Changing a minibinder against a bacterial STAS domain

The target is a bacterial STAS domain-containing protein.

Target sequence: MAGVTSINLVEHALLVSIQDDITDTEILELQDRLSTKISENRIDGVILDISALEIVDTFVGRVIAQLAGISRLLAADTYVVGMRPTVAVTLVELGMYLPEIRTALSLTHALAQLRRV

Starting binder sequence: NNQIVPKGEQKKYIKKMKKLHAELSARLKYLTAIADAPLGGKERASWDSQFVQVTDRGFALNNRMYEVRQGTATVKQAEDLIAEVKKFFRDNP

In silico complex, binder last:
Amino acid sequence: MAGVTSINLVEHALLVSIQDDITDTEILELQDRLSTKISENRIDGVILDISALEIVDTFVGRVIAQLAGISRLLAADTYVVGMRPTVAVTLVELGMYLPEIRTALSLTHALAQLRRV
Amino acid sequence: NNQIVPKGEQKKYIKKMKKLHAELSARLKYLTAIADAPLGGKERASWDSQFVQVTDRGFALNNRMYEVRQGTATVKQAEDLIAEVKKFFRDNP
């Protein structure tokens, strides 16, 4: 099923996989699900896996910022993993500031960073 | 250097960050352009792996430069970042 966004618990982090065909409705549903899971669990961080994104624009950039914002309000750090080079270049070109977002090369690296307090 | 950049000094750092951002954007675009050059299989695989690390680092530096522009960085943080960006340029000519 194309475009399925998932949230999985890994250790004390939530792994969120983002698809590039996400809709406004799916964003609202994802925000609610993320908020609920952070509230129901002891979560140190949220890991946004964007490896499925081949092309990024201002809409997708805002989605990432919104998810990071919700996580910050609920006291969870946010890491982005799987950023393709073309995506990174586009975000830099757009001058996008993604608040409270750190990057890591892999899920393993992100988890290691979250364990360091 | 642990103090927040004084208000009278912020304009200089903001101007510096804007210049570094423009240079970073241009460097990443150049590296992307040469990444599409025809290469042998082994050389291509090594380059692709390193390129991901380079662009990921570039985005991380971009994020930090924006934070300095918002006026919340210490002098040490701003100066360390300038040095790191210049090192990035030296490492990725």

All structures and binding effects here are computed, not measured, and reflect a prediction model's assessment of the interface.

The first candidate puts valine in place of the binder's His21 and isoleucine in place of Thr55. Computed binding goes down. Originally, His21 on helix 1 hydrogen-bonds to the backbone of target Val92, while Thr55 on helix 2 rests against target Pro85. Valine's side chain cannot make that bond, but the candidate's placement is too uncertain to establish a cause. The starting design remains the parent sequence, the best so far and the basis for further changes.

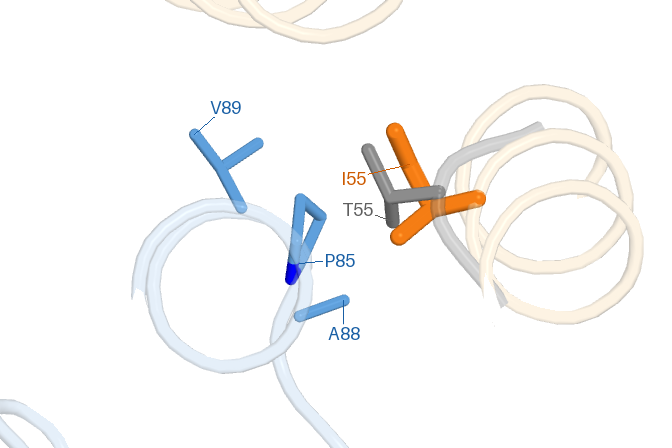
Isoleucine in place of binder Thr55 near target Pro85, Ala88 and Val89, with the old side chain gray, the new one orange and target residues blue. Only one of the repeated predictions is pictured each time, with dashes for its possible hydrogen bonds; some don't hold up in repeat predictions, and the text doesn't count them.

With aspartate in place of Ala60 on helix 2, computed binding rises sharply, and this becomes the parent sequence. Neither residue touches the target consistently, so direct contacts do not explain the gain. Elsewhere, binder His21, Lys29 and Val52 gain contact with target Glu93, Val89 and Ala104, respectively, while binder Leu28 leaves Val89.

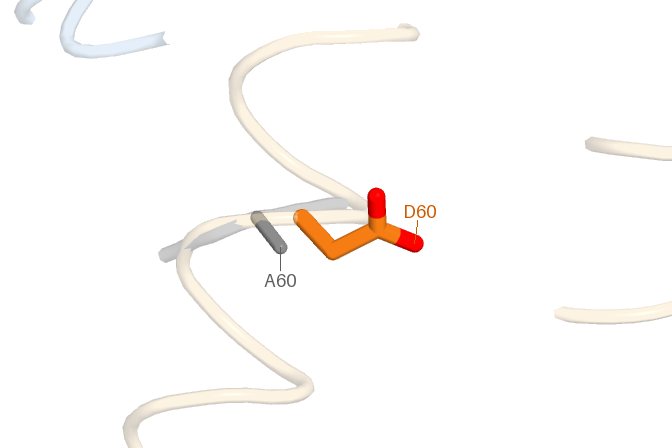
Aspartate in place of binder Ala60, with the old binder overlaid on the new pose and no target residue near enough to draw.

Methionine in place of Leu28, together with glutamate in place of Val52, is computed to be unfavorable. Methionine keeps leucine's contact with target Val92. Glutamate retains target Leu105 but loses Ala104, and the salt bridge from binder Lys29 to target Glu93 disappears. That loss, or placing a charge against a nonpolar patch, may be costly.

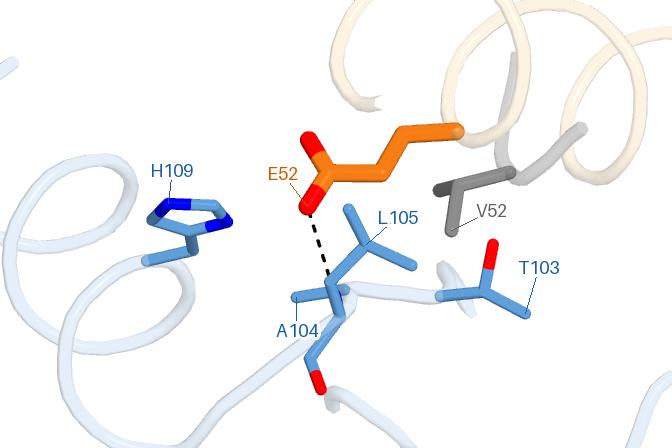
Glutamate in place of binder Val52, near target Thr103, Ala104, Leu105 and His109.

Next come glutamate in place of Phe51 and isoleucine in place of Glu67. Computed binding falls steeply. In the parent sequence, Phe51 lies against target Pro85, and Glu67 touches and hydrogen-bonds to target Tyr97. The changes remove an aromatic surface and a hydrogen-bonding group. Either could matter, but no reliable arrangement emerges for the new complex.

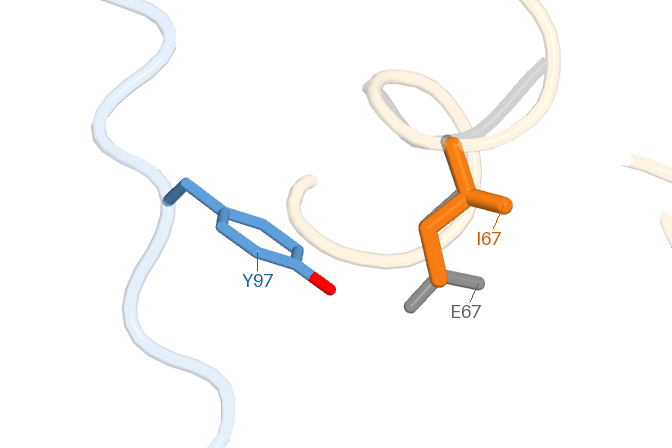
Isoleucine in place of binder Glu67 beside target Tyr97, with the candidate overlaid on the earlier pose.

Leucine in place of Asp56 and isoleucine in place of Asn63 are computed to be strongly unfavorable together. Asp56 hydrogen-bonds to the side chain and backbone of target Thr103. Asn63 sits against target Tyr97 and Leu98 and bonds to the latter's backbone. Hydrocarbon side chains cannot supply these bonds, a plausible reason for the decline, although the model cannot place this candidate reliably.

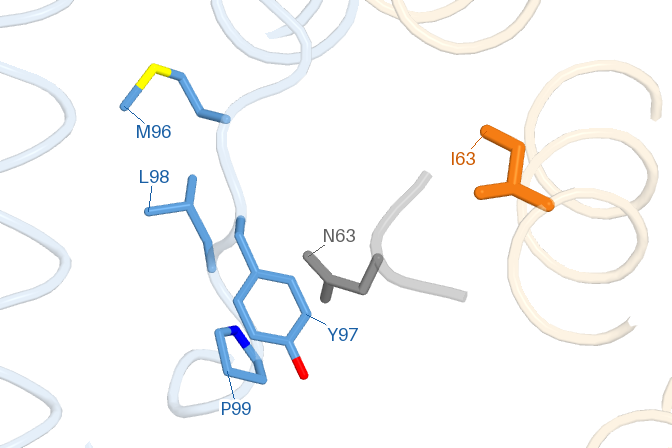
Isoleucine in place of binder Asn63, overlaid on the earlier pose near target Met96, Tyr97, Leu98 and Pro99.

With tryptophan in place of Phe51 and leucine in place of Asn62, computed binding drops a long way. Tryptophan adds bulk where Phe51 meets target Pro85. Asn62 touches target Val92 and hydrogen-bonds to the backbone of target Met96, a bond leucine cannot reproduce. The new contacts are uncertain, so neither change can be singled out.

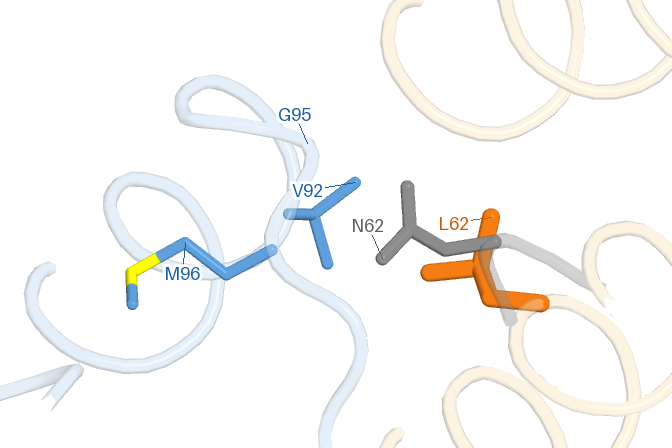
Leucine in place of binder Asn62, near target Val92, Gly95 and Met96.

Threonine in place of Asp56, paired with methionine in place of Tyr66, leaves computed binding about level, and the parent sequence stands. Threonine gives up the bonds to target Thr103 and touches target Leu105 instead. Methionine keeps contact with target Tyr97 and adds Gly95. The Thr103 bonds therefore seem dispensable here, perhaps because new contacts compensate.

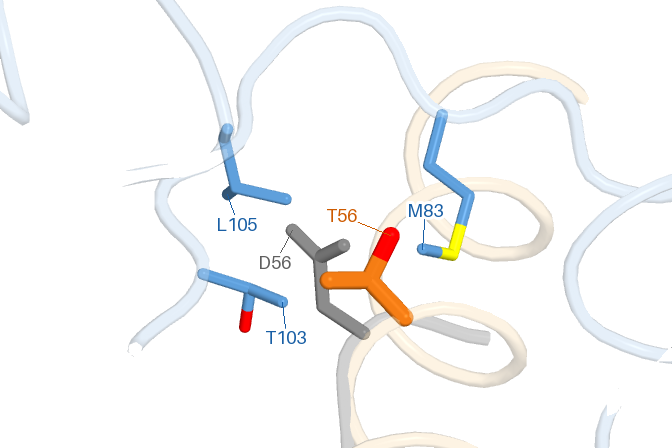
Threonine in place of binder Asp56 near target Met83, Thr103 and Leu105, with the old binder overlaid on the new pose.

Glutamine in place of Thr32 and valine in place of Asn63 send computed binding far down. Position 32, on helix 1, shifts from target Pro85 to Val89. Valine only grazes target Leu98, Ile101 and Arg102 and loses asparagine's bond to the Leu98 backbone. A short, branched, nonpolar residue may fit poorly here, though glutamine could also contribute.

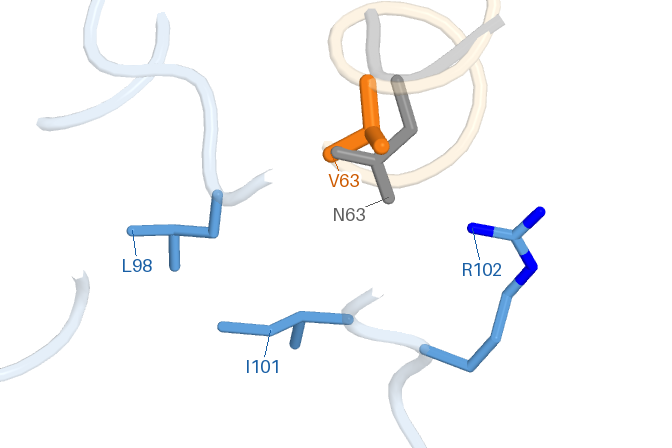
Valine in place of binder Asn63 near target Leu98, Ile101 and Arg102, with the old binder overlaid on the new pose.

Lysine in place of Gln3 makes little difference to computed binding and is not kept. This loop position has no lasting target contact with either residue, so the added charge appears to have no partner there.

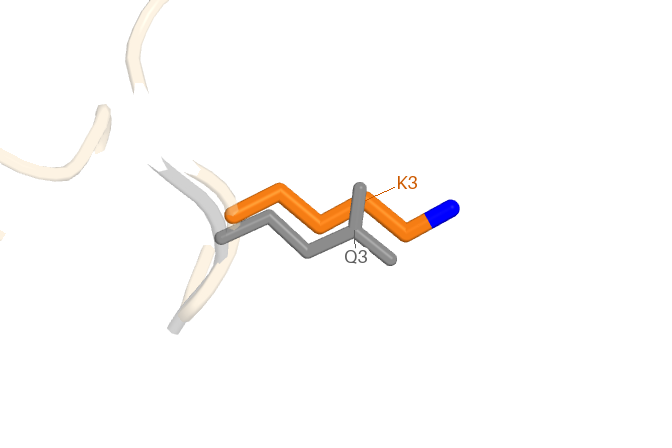
Lysine in place of binder Gln3, with no target residue near enough to draw.

Phenylalanine in place of Tyr66 is computed to be roughly neutral and is set aside. Both rings lie against target Tyr97. Together with the earlier methionine candidate, this suggests that position 66 needs no hydroxyl.

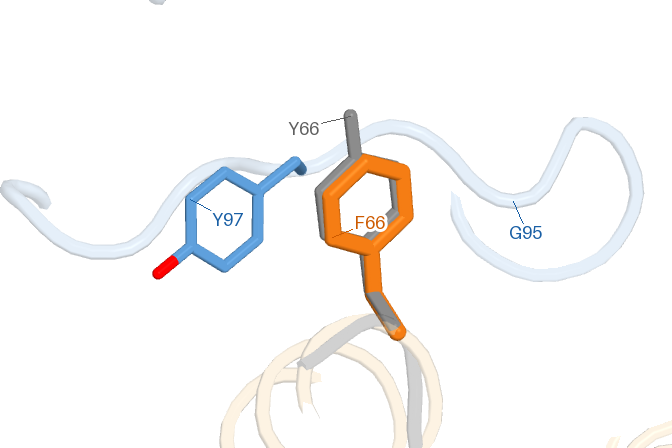
Phenylalanine in place of binder Tyr66, beside target Gly95 and Tyr97.

With tyrosine in place of Phe59 and leucine in place of Asn63, computed binding declines. Phe59 nestles among target Met83, Ala88, Leu91, Val92, Leu98 and Thr103. Tyrosine keeps only Leu91 and Val92 while adding Met96, perhaps because its hydroxyl suits this largely nonpolar pocket poorly. Leu63 touches target Tyr97 and Pro99 but lacks the Leu98 backbone bond, offering another explanation.

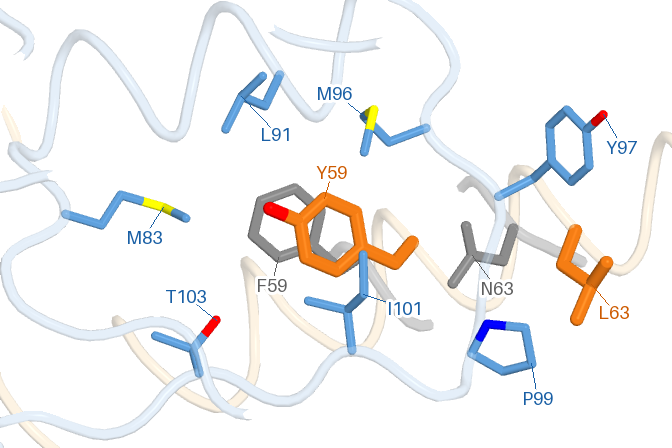
Tyrosine in place of binder Phe59 and leucine in place of Asn63, with target residues including Met83, Leu91, Met96, Tyr97 and Pro99.

Threonine in place of Ser25 and asparagine in place of Asp56 are computed to be favorable, and both enter the parent sequence. Position 25 still touches target Glu93, and Asn56 preserves aspartate's bonds to target Thr103. The pair adds a methyl group and removes a negative charge, but the unchanged contacts leave the improvement unexplained.

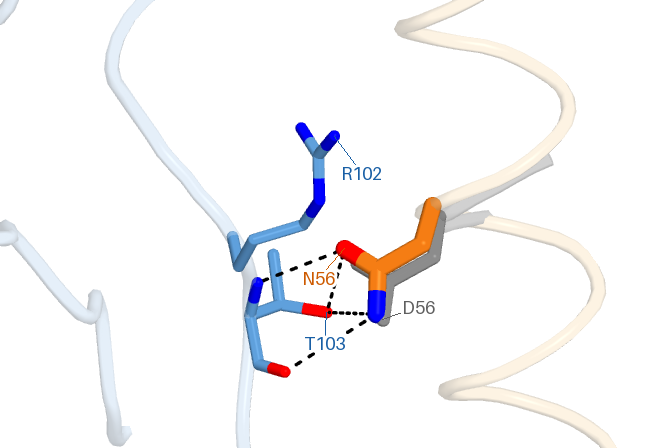
Asparagine in place of binder Asp56, beside target Arg102 and Thr103.

The next candidate has glutamine in place of Lys18 and alanine in place of Gly58. Computed binding goes up, and both are carried forward. Position 18 has no persistent target contact before or after. Gly58 only brushes target Val92, whereas alanine's methyl group settles against it. Binder Leu28 also gains target Ala88 and Val89, while binder Leu24 leaves Val92. Closer packing and alanine's preference for helices may help, though its effect is not isolated.

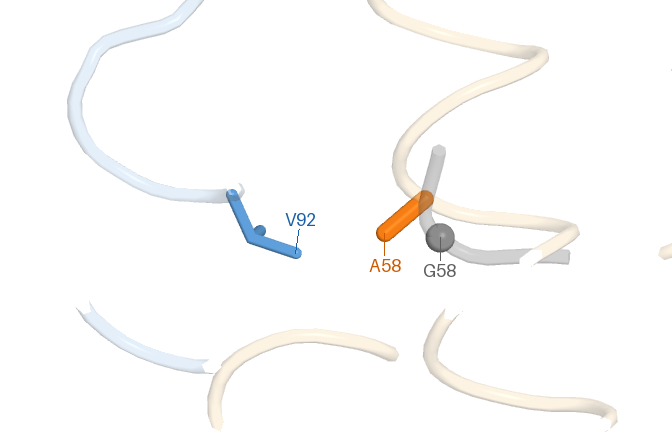
Alanine in place of binder Gly58, beside target Val92.

Histidine in place of Lys29 leaves computed binding essentially unchanged, so lysine stays. Lysine touches target Val89 and forms a salt bridge with target Glu93, whereas histidine hydrogen-bonds to Glu93. Either kind of polar partner apparently serves this carboxylate.

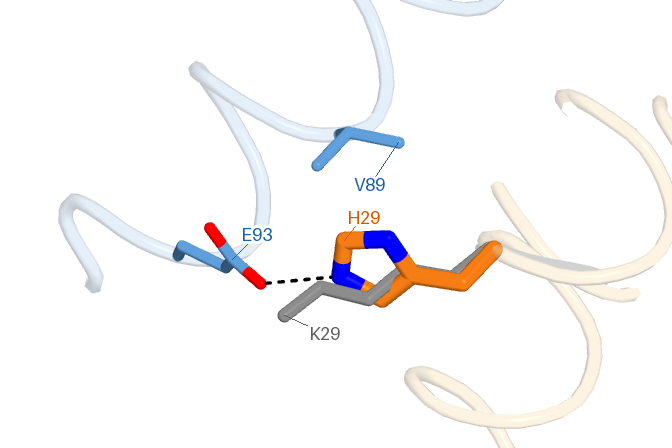
Histidine in place of binder Lys29, near target Val89 and Glu93.

Leucine in place of Asn63, now on its own, is computed to be highly unfavorable. Leucine keeps target Tyr97 and gains Pro99, but loses both the packing and the backbone bond at target Leu98. Binder Glu67 also parts from Tyr97. This isolates a cost at position 63 and suggests that nonpolar contact cannot replace an amide paired with the target's backbone.

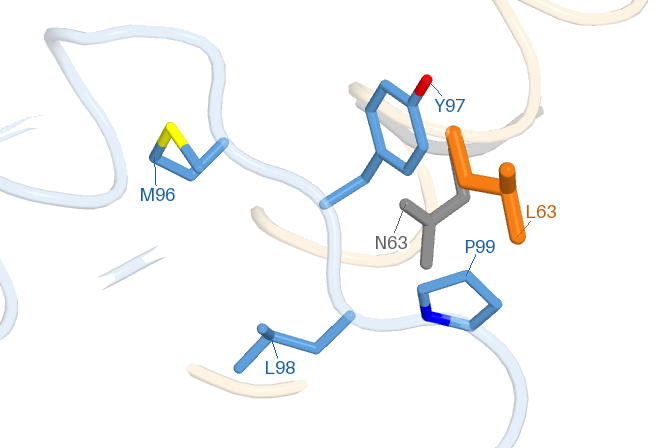
Leucine in place of binder Asn63, near target Met96, Tyr97, Leu98 and Pro99.

Valine in place of Thr55, with aspartate in place of Asn56, lowers computed binding. Valine rests against target Ala88, which threonine only skims, and aspartate keeps asparagine's contacts with target Arg102 and Thr103. Binder Leu28 loses target Ala88 and Val89 as other contacts shift. The result fits a preference for neutral asparagine, but local contacts do not explain it, and valine may be responsible.

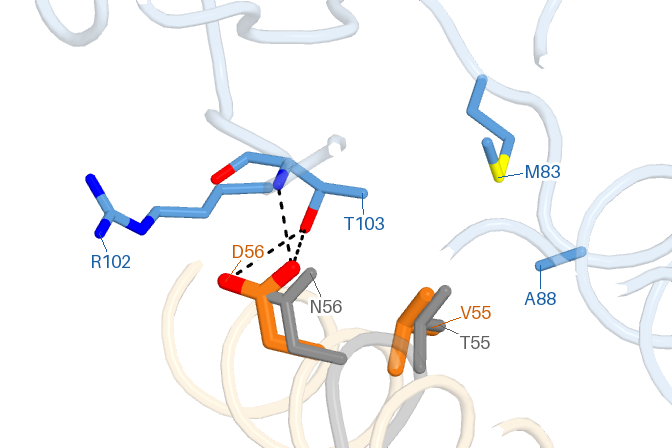
Aspartate in place of binder Asn56 and valine in place of Thr55, near target Met83, Ala88, Arg102 and Thr103.

The best design overall carries Gln18, Thr25, Asn56, Ala58 and Asp60. Its computed binding is far above the starting design's, and its interface is confidently predicted.

Final binder sequence: NNQIVPKGEQKKYIKKMQKLHAELTARLKYLTAIADAPLGGKERASWDSQFVQVTNRAFDLNNRMYEVRQGTATVKQAEDLIAEVKKFFRDNP

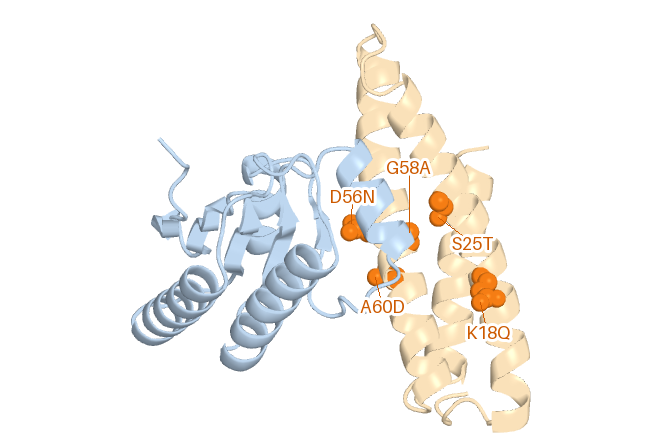
The whole final complex, with the target pale blue, the binder pale orange and side chains that differ from the start shown as orange spheres.

Against this target, the predictions favor a nonpolar center bordered by well-placed polar groups. Binder Phe59 occupies the pocket around target Met83, Leu91 and Leu98. Binder Leu28 and the small Ala58 cover target Val92, while binder Phe51 and Val52 meet target Pro85 and Leu105, respectively. At the border, the clearest preference is for binder Asn63, bonded to the target's Leu98 backbone. Binder Asn56, Asn62 and Glu67 add hydrogen bonds to target Thr103, Val92 and Tyr97, respectively. Aspartate is strongly favored over alanine at binder position 60 and forms a salt bridge with target Arg102 in the final model, although that contact is not evident when the change is first made.

The predictions tolerate lysine or histidine at binder position 29 and either tyrosine or phenylalanine at 66. They argue most firmly against nonpolar replacements for Asn63. More tentatively, because the changes come in pairs, they discourage glutamate at 51 or 52, larger rings or ring substituents at 51 or 59, and nonpolar replacements at 21, 55, 62 or 67.